# Mutating a nanobody against a translation elongation factor-like protein

The target was a translation elongation factor-like protein from *Velamenicoccus archaeovorus*, possibly a single domain of it. The site was a surface of β-strands and adjoining loops, and the binder was a 119-residue nanobody.

Target sequence: MAEKEIGVISHYFGKVSVGIIALNDTLKAGETIHIKGAHDDFMQKVESMQIEHADVKEAKKGDAVGIKVAHPVHEHDKVYKIIA

Starting nanobody: QVKLQESGGGLVQPGESLTLSCAVSVRLSSRFSLGWYRQAPGKQREMVASISGSGKTYYLDSVKGRFTVSRDNTKNTVKLQMNSLKPEDTAIYYCNALDVYGNTWKQYWGQGTQVTVSS

Here is the predicted structure of the unmutated complex.
């Protein structure tokens, strides 16, 4: 399974289970990501994304995008996008 | 609200060093993640380095070992030390702050400072 690094986790809101990704590549709703760090290793689909509380379908390099995460994440966990 | 002002850019020869500085208009605290992005002509903006509120750092692979990001919360500044500069480092460098509070996050960007490494 091929993966491309697209960013890092910059913050985790534990009470609402939202991870903030500082992107260094594009991410679209419906894509599958792999979040991996010292204590975290899981894959999930991106169901929805937010930038400053507005829903977006696509986020680009330089965006800080919020997504609901299936498991807790930590700062600087790497985020990969699954390639086809 | 949050204003970021970069300085320290310029024209240098390959192998030389530059220090970029970014003044932040508000008191820095652990709720801010700070970083540097760059955009070369005809390319998309890319993250070069970041430093979290806890002091953890991230570097783009192509600059790792050459660039160092640091922050000084008492002076409200973030710096990027750039050593062993190469022509491919030529870009506009932007300071970025991610302010996190409550269940809210917001990015702020500086105006950019040009770094040109002659070929």
């Amino acid at each position: 399974m091929a993966e491309k690094e697209i960013g890092v986790i910059s913050h985790y809101f534990g009470k609402v289970s939202v991870g903030i990704i500082a992107l260094n590549d594009t991410l679209k709703a419906g894509e599958t990501i792999h979040i991996k760090g010292a204590h975290d290793d899981f894959m999930q689909k991106v169901e929805s994304m937010q930038i400053e509380h507005a829903d977006v379908k696509e986020a680009k390099k330089g965006d800080a995008v919020g997504i609901k995460v299936a498991h807790p994440v930590h700062e600087h966990d790497k985020v990969y996008k699954i390639i086809a | 609200q949050v204003k970021l002002q970069e300085s320290g850019g310029g024209l240098v020869q390959p192998g030389e060093s530059l220090t970029l500085s970014c003044a932040v208009s508000v008191r820095l605290s652990s709720r801010f993640s700070l970083g540097w992005y760059r955009q070369a002509p005809g390319k998309q903006r890319e993250m070069v380095a970041s430093i979290s509120g806890s002091g953890k750092t991230y570097y783009l692979d192509s600059v790792k070992g050459r660039f160092t990001v640091s922050r000084d919360n008492t002076k409200n500044t973030v710096k990027l030390q750039m050593n062993s500069l190469k022509p491919e480092d030529t870009a506009i460098y932007y300071c970025n702050a991610l302010d996190v509070y409550g269940n809210t996050w917001k990015q702020y960007w500086g105006q950019g400072t040009q770094v040109t490494v002659s070929s």

Numbering runs sequentially along each chain, without an antibody scheme. All structures and effects on binding were computed, and none was checked by experiment.

The target's strands presented V8, F13, I20, A22 and A64, along with the polar S10, H11 and H76, while its loops supplied Q50, E52, H53 and E75. In the starting model, the nanobody's CDR3 laid W105 against target F13, I20, Q50, A64 and G66, and Q107 hydrogen-bonded to the target backbone at G62 and A64. CDR2 reached target V8 and E75, and several framework residues also made contact. Each design was compared with the parent sequence, meaning the best one up to that point.

## Design 1: T57D/V100S

T57D/V100S underperformed the starting sequence in silico and was dropped. In the parent, V100 of CDR3 rested on target H11 and F13, while T57 of CDR2 only grazed target H76. The variant could not be placed reliably. Taking a nonpolar group away from two rings was a plausible cost, but the new aspartate may also have contributed.

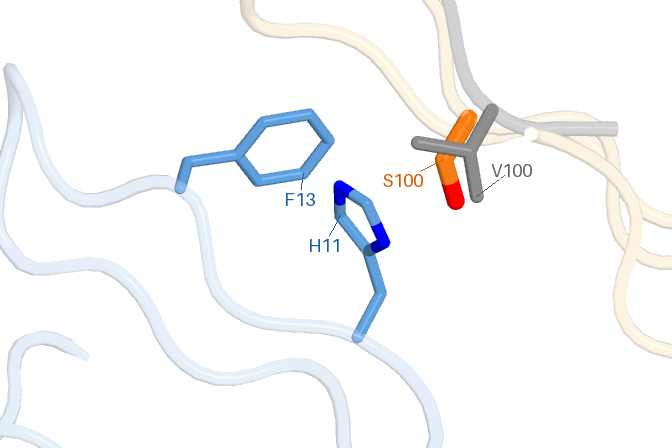
V100S beside target H11 and F13, with the old side chain in gray, the new one in orange and target residues in blue. Throughout, dashed lines are the polar contacts of just the one model drawn; the text follows the consensus of the predictions, so the two can differ.

## Design 2: V100L

V100L was predicted to be advantageous and became the parent sequence. Leucine met the same target residues as valine, H11 and F13, and its longer reach may have fitted their rings better. Elsewhere, binder L98 gained contact with target A64, N103 met target F13, and W105 hydrogen-bonded to the backbone of target Q50. Framework W109 lost its contact with target G62.

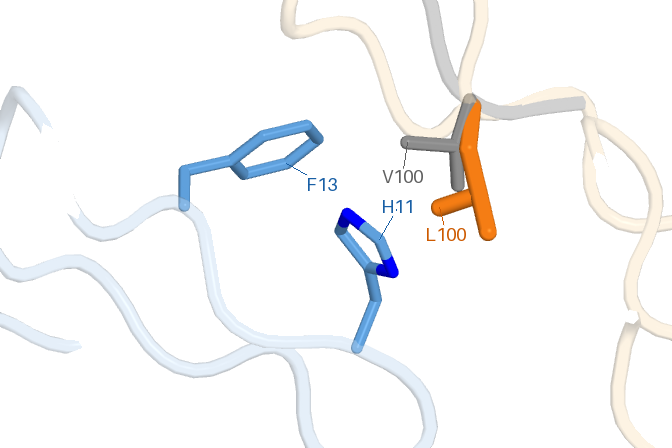
V100L with target H11 and F13.

## Design 3: Y58S/T104S

The calculation strongly disfavored Y58S/T104S. In the parent, Y58 of CDR2 lay against target V8 and H76 and hydrogen-bonded to E5, whereas T104 of CDR3 only brushed target F13 and H53. No dependable pose emerged for the variant. Loss of the aromatic ring seemed the likelier cause, although the two mutations were not separated.

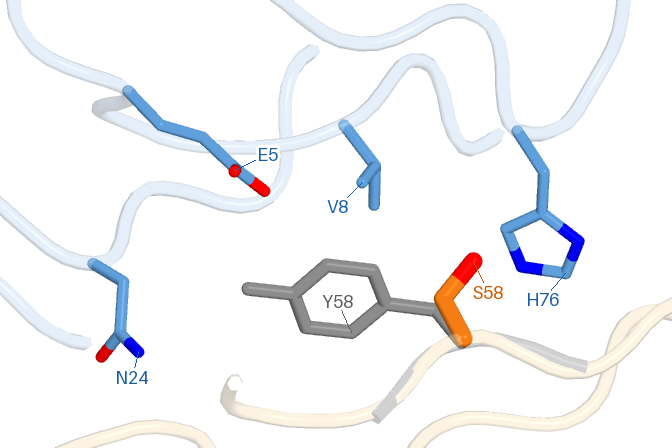
Y58S, superimposed on the parent's pose, with target E5, V8, N24 and H76.

## Design 4: S54A/L98Q

By the model, S54A/L98Q was far less likely to bind, and its position on the target was uncertain. S54 in CDR2 had hydrogen-bonded to target E75, and L98 in CDR3 had covered target A64. The pair thus removed a hydroxyl from a carboxylate and put a polar amide where a hydrocarbon had met a methyl group. Either could have been costly.

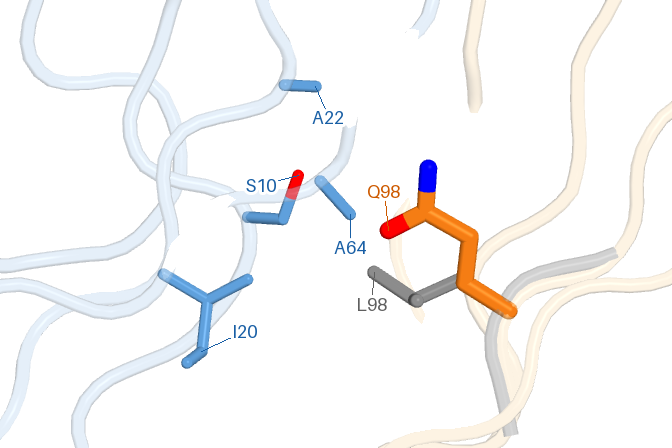
L98Q, superimposed on the parent's pose, with target S10, I20, A22 and A64.

## Design 5: S54A

S54A alone was expected to be a weaker binder than the parent sequence. Alanine could not keep the hydrogen bond to target E75 and found no consistent contact in its place. Binder Q107 picked up target D63, apparently without making up the difference. The penalty was smaller than for S54A/L98Q, which suggested that L98Q had added harm of its own.

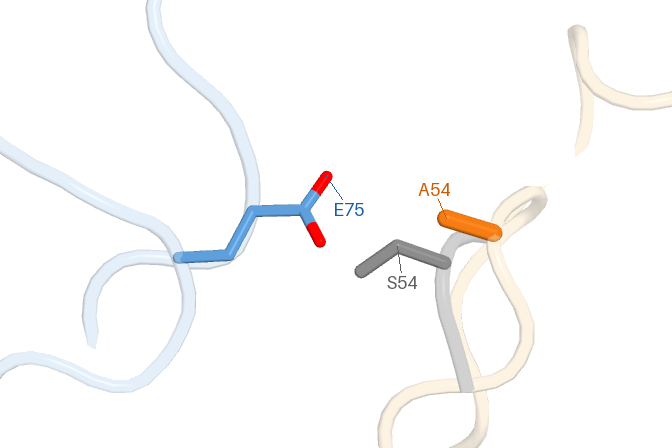
S54A next to target E75.

## Design 6: Y58W

Y58W outperformed the parent in silico and was carried forward with V100L. Tryptophan kept both the hydrogen bond to target E5 and the contact with V8, though tyrosine's contact with H76 was not evident in this model. No new partner explained the gain. The broader indole may simply have covered the nonpolar surface at V8 better.

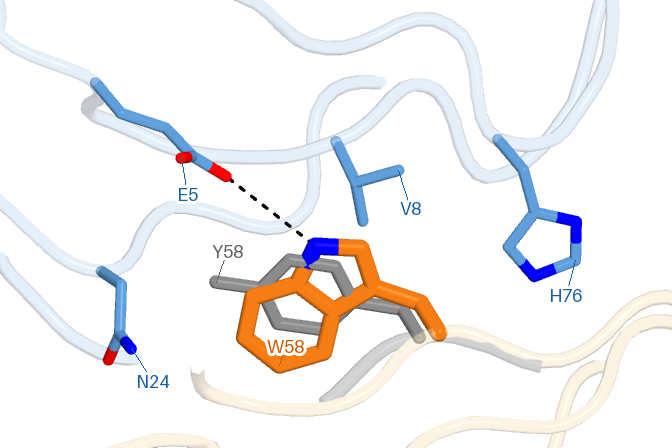
Y58W among target E5, V8, N24 and H76.

## Design 7: T57P

T57P was predicted to be tolerated, with no real advantage, so the parent stayed. Proline skimmed target H76 just as threonine had. This CDR2 position seemed to need neither its hydroxyl nor its backbone NH.

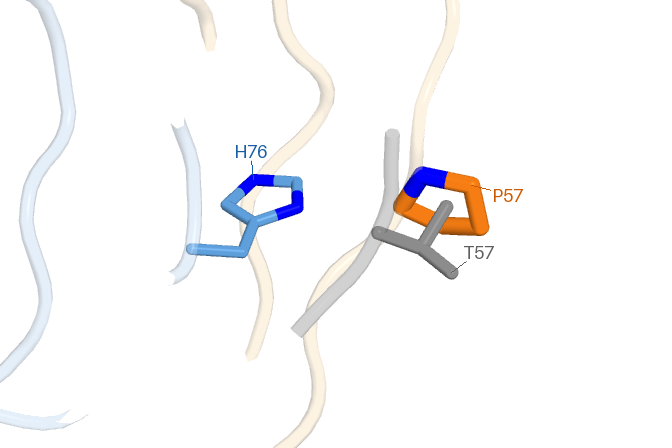
T57P near target H76.

## Design 8: W58V

W58V was predicted to be severely damaging. Tryptophan had engaged target V8 and E5, and with valine the model found no convincing arrangement of the complex. Valine is nonpolar but short, and its side chain cannot donate a hydrogen bond. Together with Y58S/T104S, this suggested that position 58 needed a large ring and that hydrophobicity alone was insufficient.

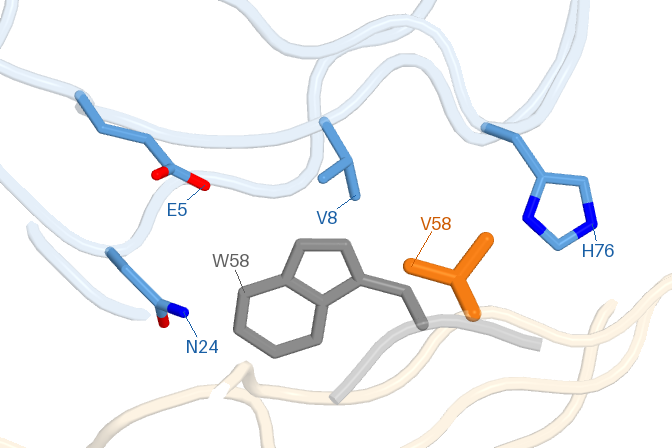
W58V with target E5, V8, N24 and H76.

## Design 9: S33T

S33T, in CDR1, was disfavored by the calculation. Both serine and threonine made only glancing contact with target S10, and binder T104 gained a contact with target H53. The contacts did not explain the decline.

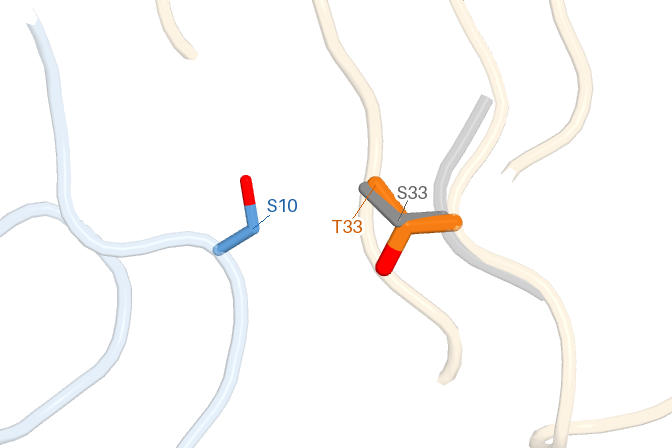
S33T beside target S10.

## Design 10: S54D/T57Q

S54D/T57Q was less likely to bind than the parent, by the model. Where serine had hydrogen-bonded to target E75, aspartate now brought a second negative charge close to it. Binder W105 also lost its hydrogen bond to the backbone of target A64. Position 57 remained at the fringe of target H76, so the exchange of a hydrogen bond for repulsion was the more probable cause.

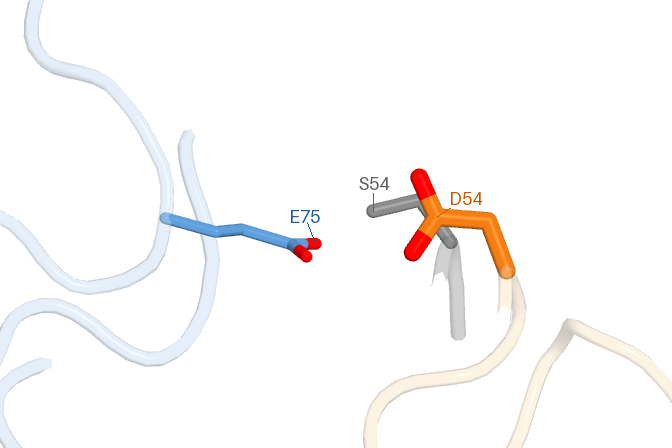
S54D next to target E75.

## Design 11: S50N

S50N performed about as well as the parent in silico and was not retained. This CDR2 serine had lightly touched target V8. Asparagine instead hydrogen-bonded to target H76, while binder K56 lost its contact with that histidine, so the gain and loss may have canceled.

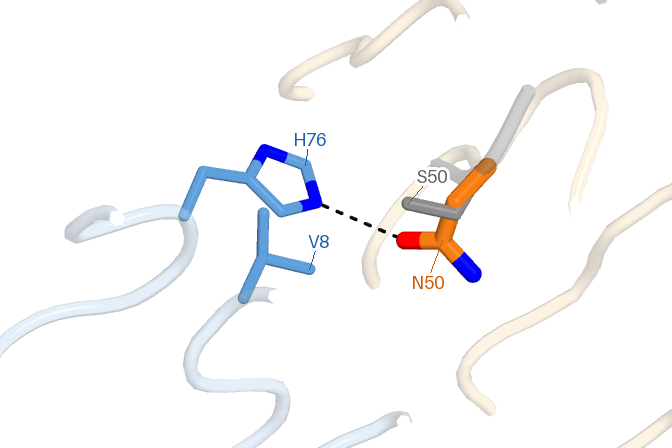
S50N with target V8 and H76.

## Design 12: S52G

The calculation was indifferent to S52G, and the parent was kept. Glycine gave up this CDR2 serine's hydrogen bond to target E75, leaving only faint contact with E75 and H76. Of the two binder serines facing that glutamate, S52 appeared more dispensable than S54.

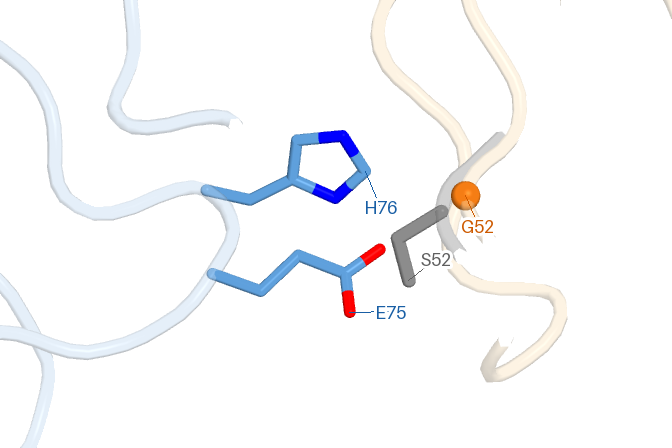
S52G near target E75 and H76.

## Design 13: L100I

L100I was expected to give a weaker binder. Isoleucine still sat on target H11 and F13, but two contacts that had arrived with leucine disappeared: binder N103 against target F13, and the hydrogen bond from W105 to the backbone of target Q50. Like valine, isoleucine branches at the β-carbon, and that shape may have seated the rest of CDR3 less well.

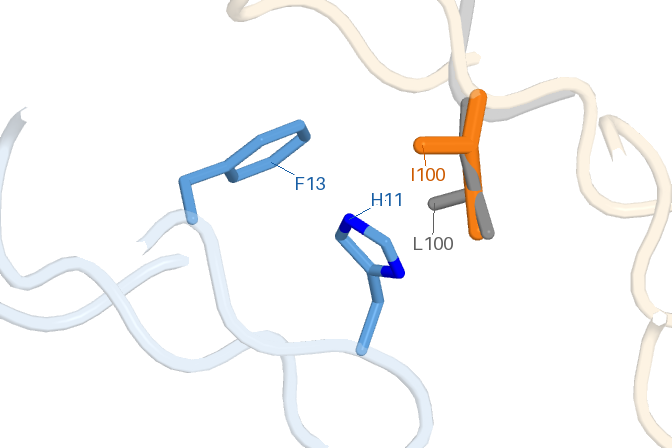
L100I against target H11 and F13.

## Design 14: S50L/N103F

S50L/N103F was favored by the calculation, and both mutations joined the parent sequence. In CDR3, N103 had touched target F13 and made a backbone hydrogen bond to H53. Phenylalanine lacked that bond but spread across target F13, K15 and V16, where a ring, a lysine's methylenes and a valine offered nonpolar surface. L50 lightly touched target A22 and H76 as well as V8, which serine had already grazed.

The gain came despite binder W105 losing both its packing and its hydrogen bond at target A64. F103 made the more substantial new contacts, but neither mutation was tested alone.

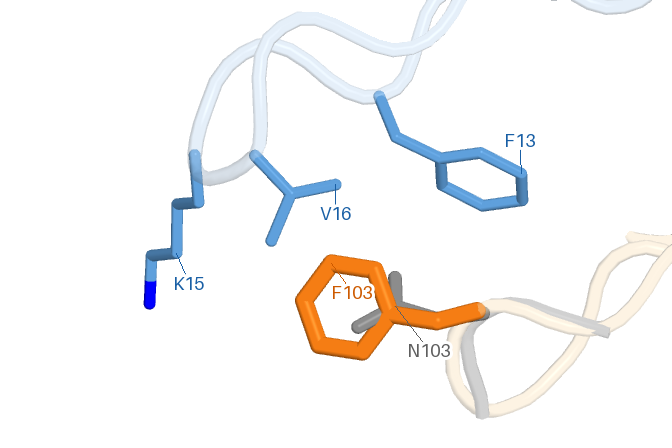
N103F with target F13, K15 and V16.

## Design 15: S33N/L98Y

S33N/L98Y underperformed the parent by a wide margin in silico. N33 turned a marginal contact with target S10 into a hydrogen bond to its backbone, and Y98 reached S10 while keeping leucine's contact with target A64. Binder W105 even recovered its interactions with A64. These added contacts did not account for the result. Two enlarged side chains converging on S10 might have been crowded, but that remained a guess.

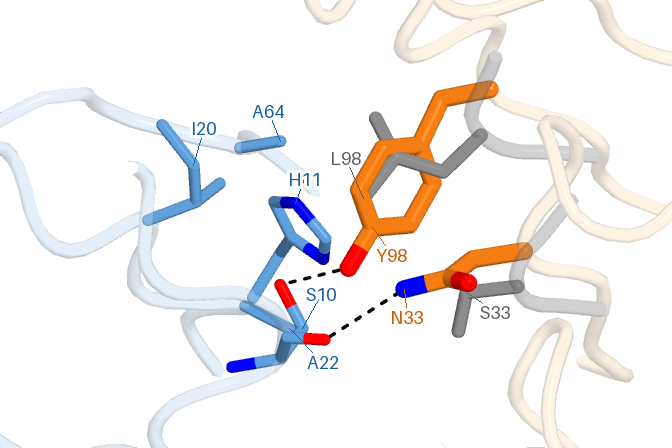
L98Y and S33N with target S10, H11, I20, A22 and A64.

## Design 16: T57Q

T57Q alone was predicted to be neutral and was not adopted. Glutamine, like threonine, scarcely reached target H76. Although the parent had changed in the meantime, this supported S54D as the source of the penalty in S54D/T57Q.

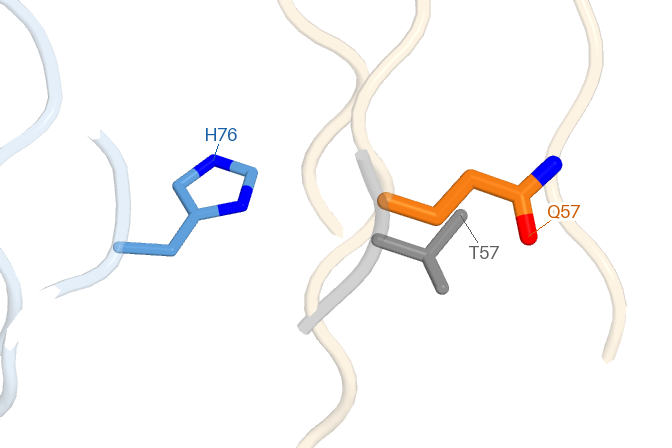
T57Q near target H76.

## Design 17: S33P/L100M

S33P/L100M was predicted to be damaging. Proline kept the same slight contact with target S10, while methionine retained target H11 but lost F13. Binder W105 traded its hydrogen bond to the backbone of target Q50 for one to A64, W58 regained a bond to target E5, and T104 met target H53. The loss at F13 was a reasonable explanation, though proline could also have strained CDR1.

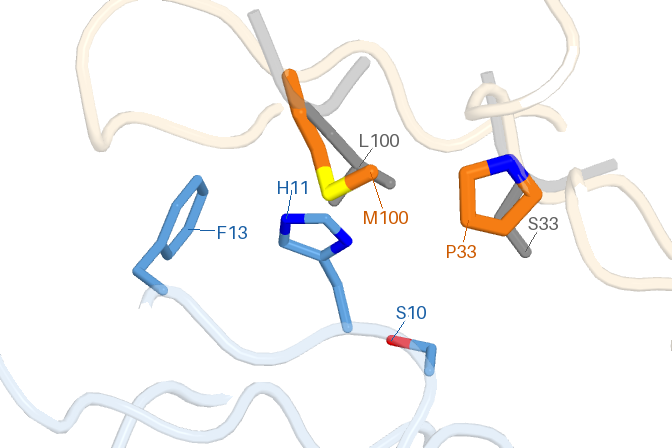
L100M and S33P with target S10, H11 and F13.

## The resulting nanobody: S50L/Y58W/V100L/N103F

Design 14 was the best overall. It was expected to be a much stronger binder than the starting nanobody, although its interface was modeled with only moderate confidence.

Final sequence: QVKLQESGGGLVQPGESLTLSCAVSVRLSSRFSLGWYRQAPGKQREMVALISGSGKTWYLDSVKGRFTVSRDNTKNTVKLQMNSLKPEDTAIYYCNALDLYGFTWKQYWGQGTQVTVSS

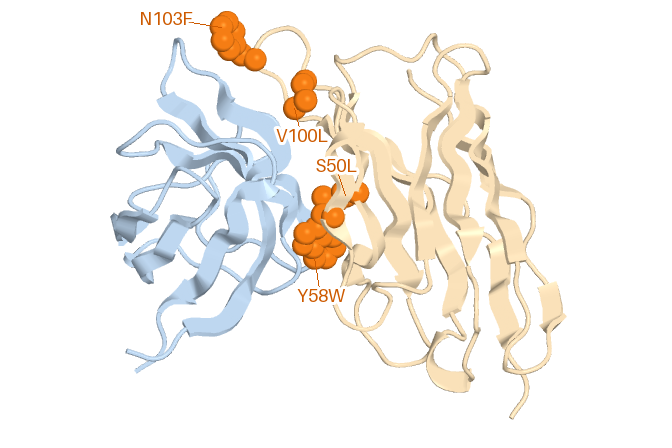
The whole final complex, with the target in pale blue, the binder in pale orange and side chains that differ from the start as orange spheres.

## What this target wants from a binder

The predictions favored nonpolar coverage of target F13 by CDR3. At binder position 100, leucine did better than either valine or isoleucine. F103, favored together with L50, extended the coverage to target K15 and V16, and W105 lay across target F13, V18 and I20. Binder Q107 hydrogen-bonded to the target backbone, K106 formed a salt bridge with target E52, and framework Y37, Q44 and M47 met target G62, K61 and A22, respectively. Those residues and W105 were never mutated, so their importance rested on contacts alone.

In CDR2, the models preferred a large aromatic residue at 58 over target V8, with tryptophan the best of those tried, and a small hydrogen-bond donor at 54 facing target E75. Position 57 accepted proline or glutamine, and 52 accepted glycine.

The calculations argued against a small side chain at binder position 58 and against alanine or a negative charge at 54. Every design that replaced S33 or L98 also fared worse, though most carried a second mutation. Two like-charge pairs remained unexplored, binder D61 near target E5 and binder K64 near target K78. Extra hydrogen bonds did not reliably help, and each favored design had instead enlarged a nonpolar or aromatic surface facing target F13 or V8.